Designing a minibinder against a YCII-related domain-containing protein

How do you hold on to a protein surface that is covered in charge? Water already solvates those charges well, so a binder has to offer something in return for the water it displaces. Our target, a YCII-related domain-containing protein from the Rhizobium/Agrobacterium group, poses this problem along a helical stretch rich in acidic and basic side chains, with strands and loops nearby.

Here is the target sequence: MLAIRFALSDPAKADERNALVDEHKAHLRSGHVSILQSGPINDASGVYCGGVVVASVGSMDEMRQFSERDPFVMHGVYSSVSIYEWRPTISNRD

And here is the starting binder, 90 residues long: MISEEEMDRVMEKLFEEFLEFVKAAKTEEEKKAALSVYRIALFRFIKFVEKYNPNVSRAEVRARFKSFMQESLRKEGLDVDLDASADDDS

The two are predicted to dock like this:
Amino acid sequence: MLAIRFALSDPAKADERNALVDEHKAHLRSGHVSILQSGPINDASGVYCGGVVVASVGSMDEMRQFSERDPFVMHGVYSSVSIYEWRPTISNRD
Amino acid sequence: MISEEEMDRVMEKLFEEFLEFVKAAKTEEEKKAALSVYRIALFRFIKFVEKYNPNVSRAEVRARFKSFMQESLRKEGLDVDLDASADDDS
């Protein structure tokens, strides 16, 4: 099944974020879940505001456990984290 | 309260640690790792200053630290873009 994590970054934690980026990237690349797509998101003004992860998981609890061990979650860099099952009905390869 | 001289001594120690990574970095990945050392050092300095002055402006502390590190790199004959963004996998 596919899960999507939508995370919003706390602007007051920019220094913490910058200090933890390598640990965060290592967690995402760890292989604990099979990540299909991951990347930063910007708000409507083009300003960085968080990130999205799409992963192949055996259960939604697997995605929640993966997210709980993310250094950005553990250290409060993300102010909001939402996790949903994702069921794509349109997929373009271009 | 901490003195200007004590802040300078802390920044000098953090620069010596950072400089080791800058001088050893040969690959682009090692150069990115050196910039990560800079960001960790900046955060450590912010926490140090906040310990003694909890209402300090982080923007002012960042600017002071960056100025000190840029001047110290210049004295070593090194040109490092301290503003280079980390790649973000999110």

The structures are computed, and the effect of each sequence change is inferred from prediction, not measured.

The binder starts out touching the target in two areas. Its second helix lies against target D15, E16, N18, A19 and D22, while R58 and R62 reach in from its third helix. Its tail, residues 86 to 90, runs past target R17, V21, K25 and R29 to the strands. At each step, a script makes one replacement in the best design so far, which we call the reference.

Step 1. In our computational screen, A86P is predicted to leave binding about unchanged. This alanine in the binder's tail rests against target V21, and proline does the same. Its ring restricts the backbone, but apparently the tail can accommodate that without gaining from it. We keep alanine.

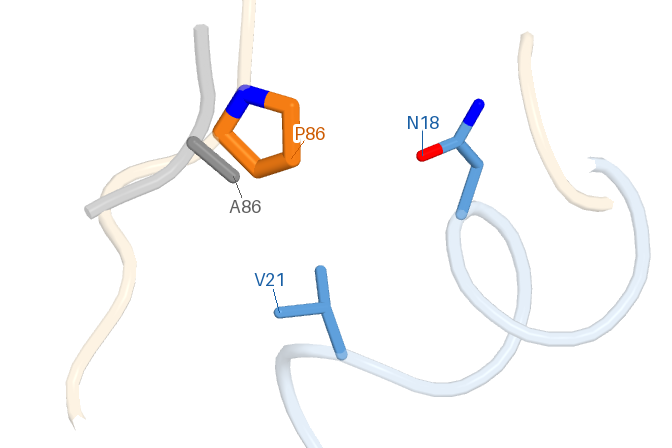
A86P beside target N18 and V21, with the old side chain in gray, the new one in orange and target residues in blue. These views use one predicted model apiece and draw its polar contacts as dashes; the description keeps to bonds found in a majority of the models.

Step 2. With F43N, the binder is predicted to be far looser than the reference. The phenylalanine on the second helix lies across target D15, E16 and A19, and with asparagine there is no reliable bound structure. Even acidic residues have carbon stems to pack against, and a short, polar side chain probably covers them poorly. Phenylalanine stays.

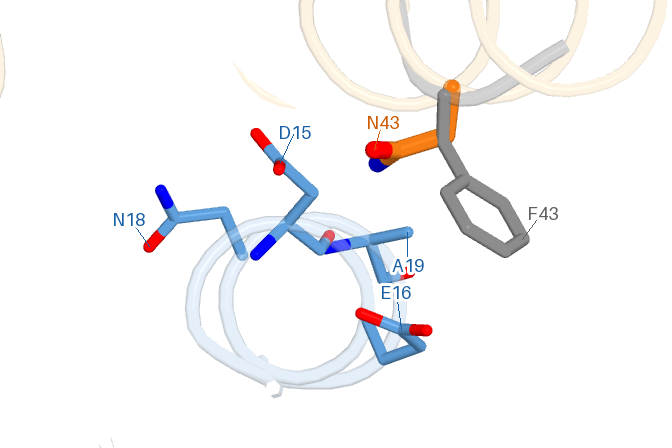
F43N overlaid on the reference pose, with target D15, E16, N18 and A19.

Step 3. The predicted affinity conferred by F43Y roughly equals that of the reference. Tyrosine keeps the ring and covers the same three target residues, D15, E16 and A19. The added hydroxyl finds no evident hydrogen-bonding partner, so the patch seems to tolerate a polar tip as long as the hydrophobic body remains. The reference stands.

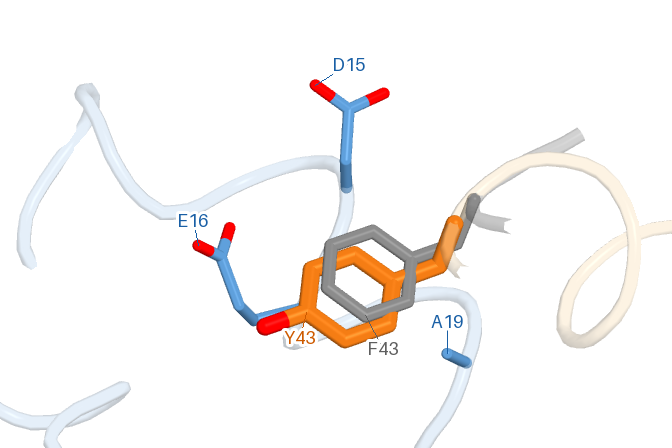
F43Y with target D15, E16 and A19.

Step 4. The screen predicts that D87K greatly weakens binding. The tail's D87 makes a backbone hydrogen bond to target K25, and the lysine variant cannot be placed on the target with confidence. Lysine has the same backbone atoms, so that bond alone is no explanation. More plausibly, a positive charge is unwelcome near target K25 and the surrounding arginines. We retain aspartate.

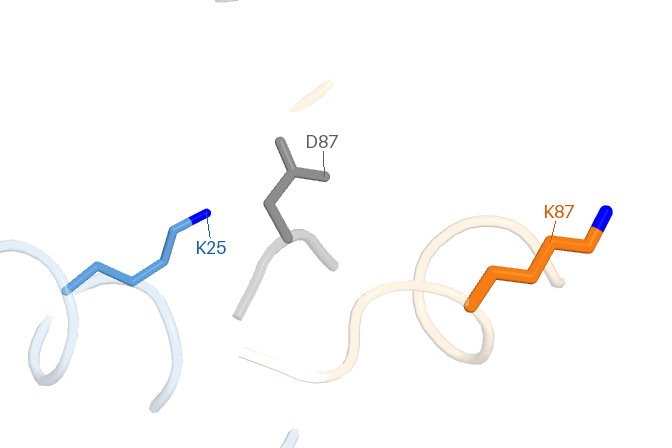
D87K overlaid on the reference pose, with target K25.

Step 5. D89M gives a binder predicted to be on par with the reference. The tail's D89 lies against target K25, forms a salt bridge with R29, and makes backbone hydrogen bonds with S38 and G39. Methionine instead nestles against target V21, H24 and K25.

Its neighbors adjust too. Binder S90 gains hydrogen bonds to target H24 and S38 but leaves P40, binder D87 loses its bond to K25, and binder D88 loses its salt bridge with R17. The tail seems to have a second, comparable way to sit. We stay with D89.

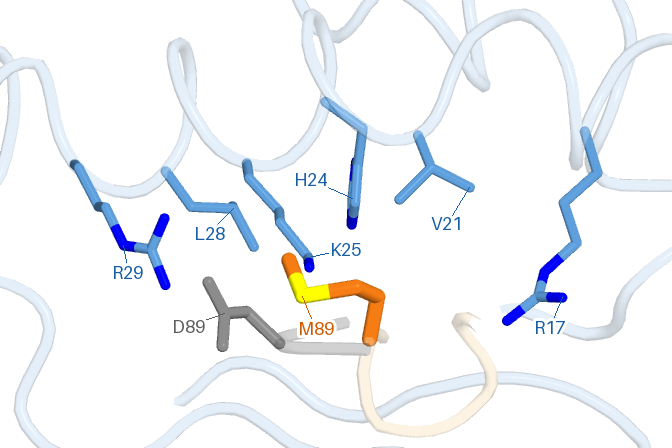
D89M with target R17, V21, H24, K25, L28 and R29.

Step 6. The affinity computed for A86L about matches that of the reference. Where alanine sits against target V21, the larger leucine only grazes V21 and K25. Extra hydrophobic bulk needs a surface to settle on, and this tail position appears to offer little. Alanine remains.

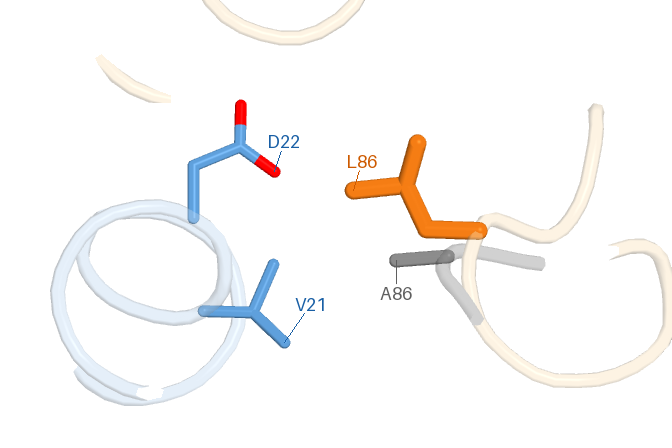
A86L with target V21 and D22.

Step 7. In our screen, F43L is predicted to strengthen binding. Leucine covers target D15, E16 and A19 just as phenylalanine does, and one helical turn away, binder K47 gains a salt bridge with target E16. Perhaps the smaller side chain lets the helices fit together more comfortably, although the contacts cannot separate better fit from the new charge pair. This design becomes the reference.

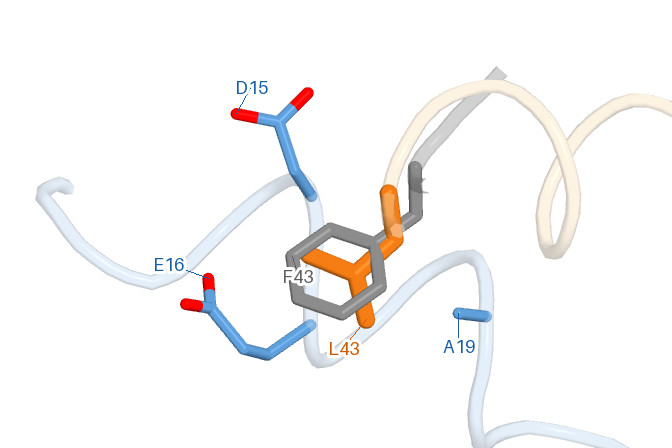
F43L with target D15, E16 and A19.

Step 8. With D89F, the binder is expected to be about as tight as the reference. Phenylalanine keeps the packing against target K25 but gives up the salt bridge with R29 and the backbone bonds to S38 and G39. As with methionine, nonpolar contact may make up for the lost polar interactions. We keep D89.

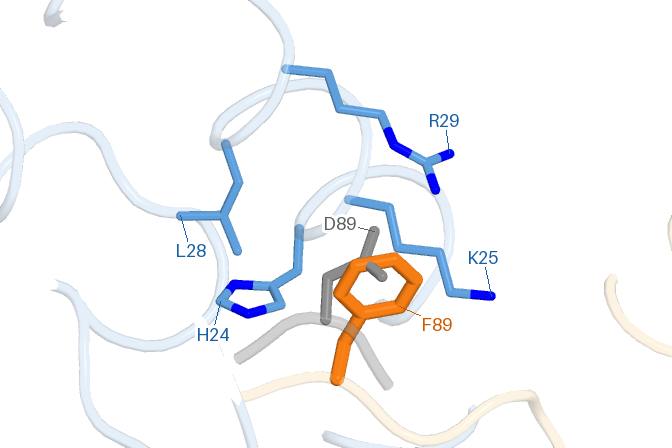
D89F with target H24, K25, L28 and R29.

Step 9. The predicted affinity conferred by I40K exceeds that of the reference. Isoleucine, on the second helix, simply touches target A19. Lysine preserves that contact, adds a hydrogen bond to the A19 backbone and forms a salt bridge with target E23. Its two parts seem well matched to this spot, with a carbon chain for the alanine and a positive tip for the acid beyond. We carry K40 forward alongside L43.

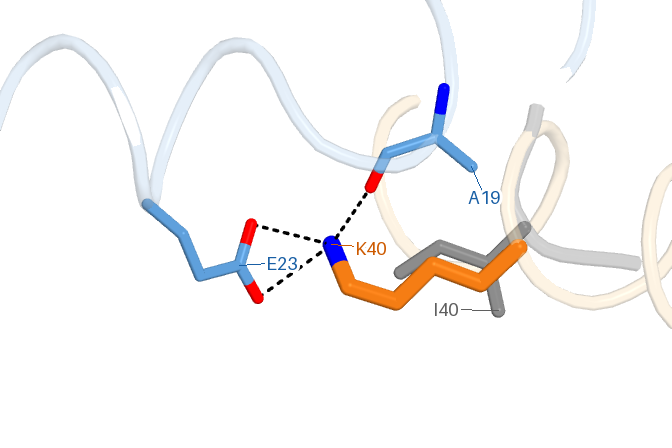
I40K with target A19 and E23.

Step 10. Our screen predicts that K40Y weakens binding. Tyrosine only brushes target A19, and both the backbone hydrogen bond and the salt bridge with target E23 disappear. A rigid, neutral ring apparently cannot substitute for lysine's flexible reach and charge. Lysine stays.

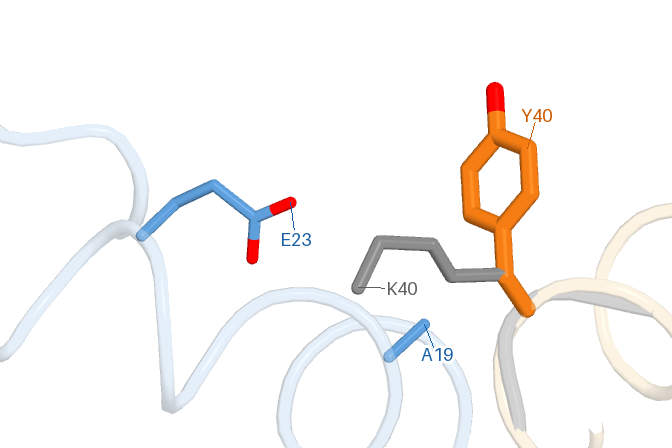
K40Y with target A19 and E23.

Step 11. S90A leaves the binder, by prediction, level with the reference. In the current design, the terminal serine lies against target G39. Alanine contacts both S38 and G39 and makes a backbone hydrogen bond to target Y78. The serine hydroxyl therefore seems dispensable here, but removing it brings no clear benefit, and we keep S90.

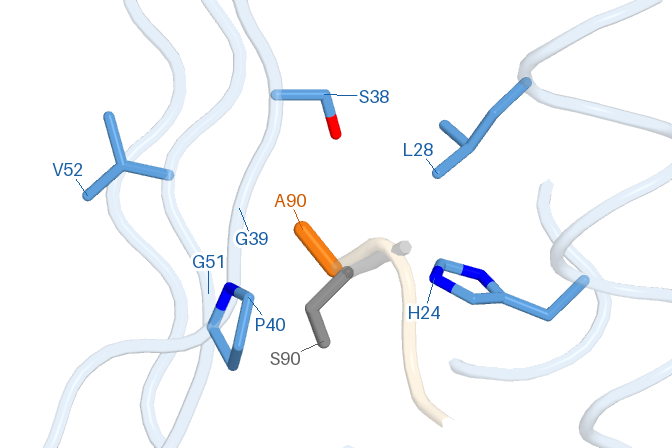
S90A with target H24, L28, S38, G39, P40, G51 and V52.

Step 12. The modelled affinity conferred by L43I trails that of the reference. Both isomers touch target D15, E16 and A19, so the contacts do not explain the difference. Isoleucine branches closer to the backbone, which may suit the binder's helix or the shape of this patch less well. We retain leucine.

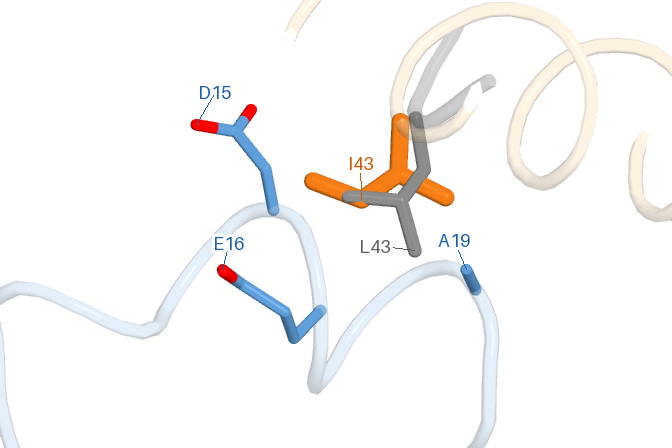
L43I with target D15, E16 and A19.

Step 13. In the screen, L42V is predicted to weaken binding severely. This leucine on the second helix has only a glancing contact with target D15, yet valine leaves us without a dependable pose. So slight a contact cannot readily account for that. L42 may support the binder's own fold, where a shorter, beta-branched residue could disturb the packing. It stays.

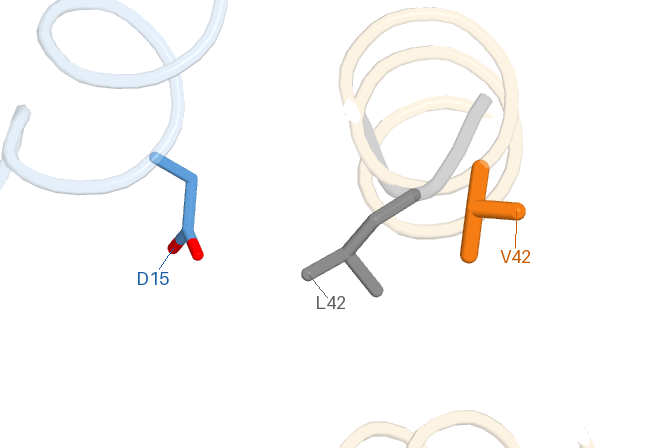
L42V overlaid on the reference pose, with target D15.

Step 14. With D88E, the binder is predicted to hold about as well as the reference. Aspartate at this tail position forms a salt bridge with target R17, and glutamate forms the same bridge. One more methylene changes the reach but leaves the chemistry much as it was. The reference is unchanged.

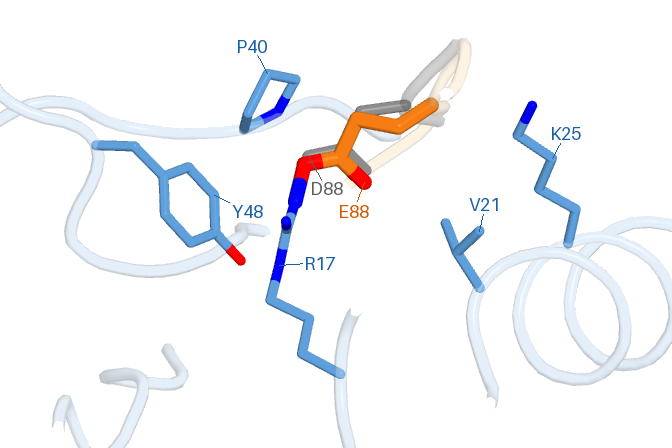
D88E with target R17, V21, K25, P40 and Y48.

Step 15. The affinity predicted for D88L surpasses that of the reference. Leucine gives up the salt bridge and packs against target R17, V21, Y48 and F72. Binder S90 also gains backbone hydrogen bonds to target Y48 and Y78 and a contact with G51. Next to the arginine, then, lies a hydrophobic patch that neither acid uses, and covering it is probably worth more than the charge pair. L88 joins K40 and L43 in the reference.

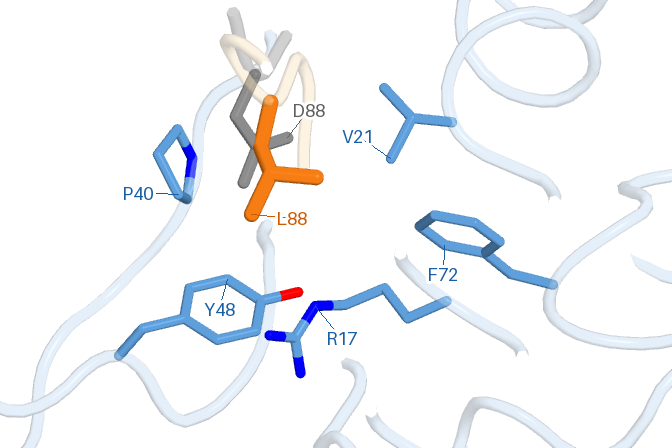
D88L with target R17, V21, P40, Y48 and F72.

Step 16. The screen predicts that R58M sharply weakens binding. From the third helix, this arginine forms salt bridges with both target D15 and E16. Methionine is long but uncharged, and the variant has no convincing bound arrangement. Pairing with these adjacent acids appears to anchor the binder, so we keep R58.

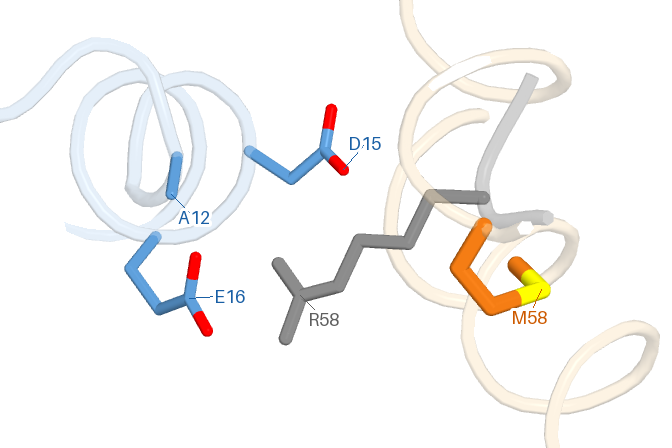
R58M overlaid on the reference pose, with target A12, D15 and E16.

Step 17. K47M yields a binder computed to be on par with the reference. This lysine on the second helix pairs with target E16 but also sits near the like charge of target K13, whereas methionine makes no lasting contact. Losing an attraction and a repulsion together may cancel out. That also cautions against crediting the K47 bridge for the gain in step 7. Lysine remains.

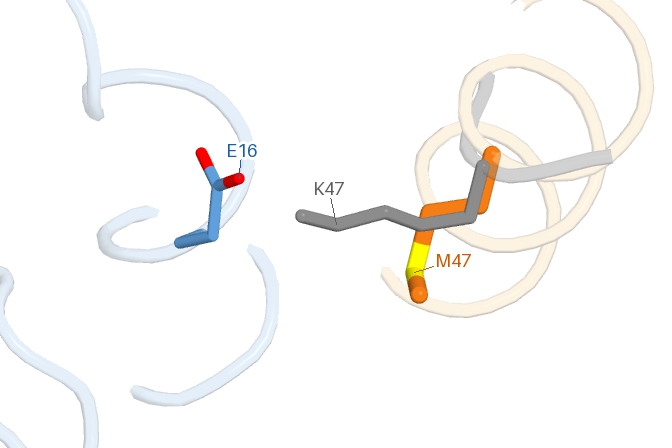
K47M with target E16.

Step 18. The predicted affinity conferred by D89G falls below that of the reference. Glycine loses aspartate's salt bridge with target R29 and its backbone bonds to S38 and G39, and merely skims V21, H24, K25, G39, P40 and Y48. Binder D87 trades its backbone bond to K25 for a salt bridge, and binder S90 picks up G39, but binder A86 and L88 both lose target V21.

Methionine and phenylalanine are tolerated here in earlier references, so the missing charge is unlikely to be the whole story. Without a side chain, the tail probably loses support and becomes too flexible. We keep D89.

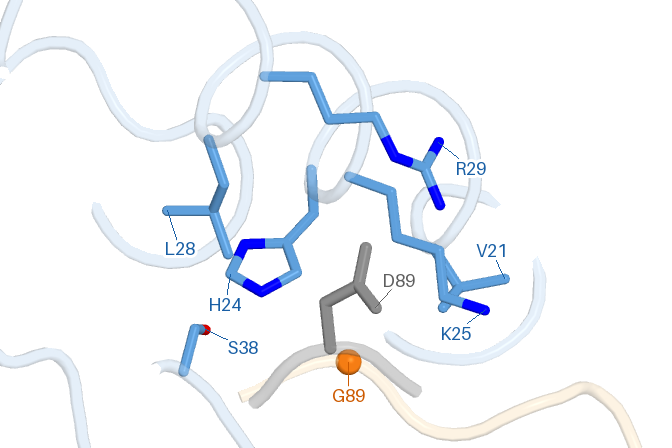
D89G with target V21, H24, K25, L28, R29 and S38.

The best design overall carries I40K, F43L and D88L. It is predicted to bind far better than the starting design, with a confidently modelled interface.

Here is its sequence: MISEEEMDRVMEKLFEEFLEFVKAAKTEEEKKAALSVYRKALLRFIKFVEKYNPNVSRAEVRARFKSFMQESLRKEGLDVDLDASADLDS

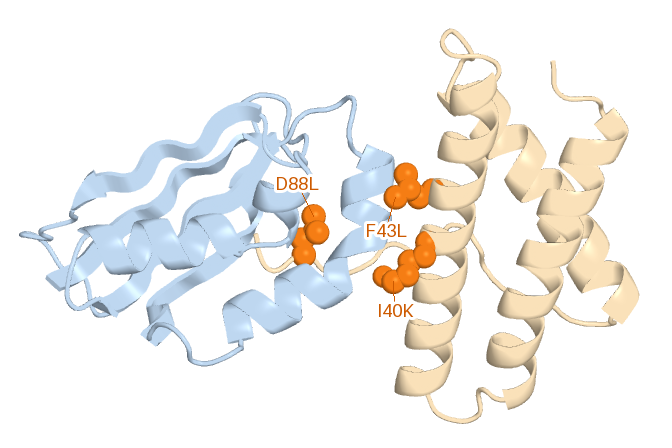
The final complex, with the target in pale blue, the binder in pale orange and the side chains that differ from the start as orange spheres.

So what does this target want from a binder? Along its acidic helical face, the predictions favor well-placed positive charges: arginine at binder position 58 for target D15 and E16, and lysine at 40 for target A19 and E23. Between them, position 43 calls for a hydrophobic side chain, with leucine the best of those tried. Binder S36, R39, I46 and R62 also contact this face, but their contributions are untested.

In the tail, the predictions favor leucine over an acid at binder position 88, against target R17, V21, Y48 and F72. They support keeping aspartate at 87 and a side chain at 89 that can rest on target K25, whether acidic or hydrophobic. Binder positions 47, 86 and 90 tolerate the replacements tried.

The predictions argue most strongly against asparagine at 43, valine at 42, lysine at 87 and methionine at 58, and also against tyrosine at 40, isoleucine in place of L43 and glycine at 89. On this charged surface, they favor pairing with the acids while covering the nonpolar patches among the charges.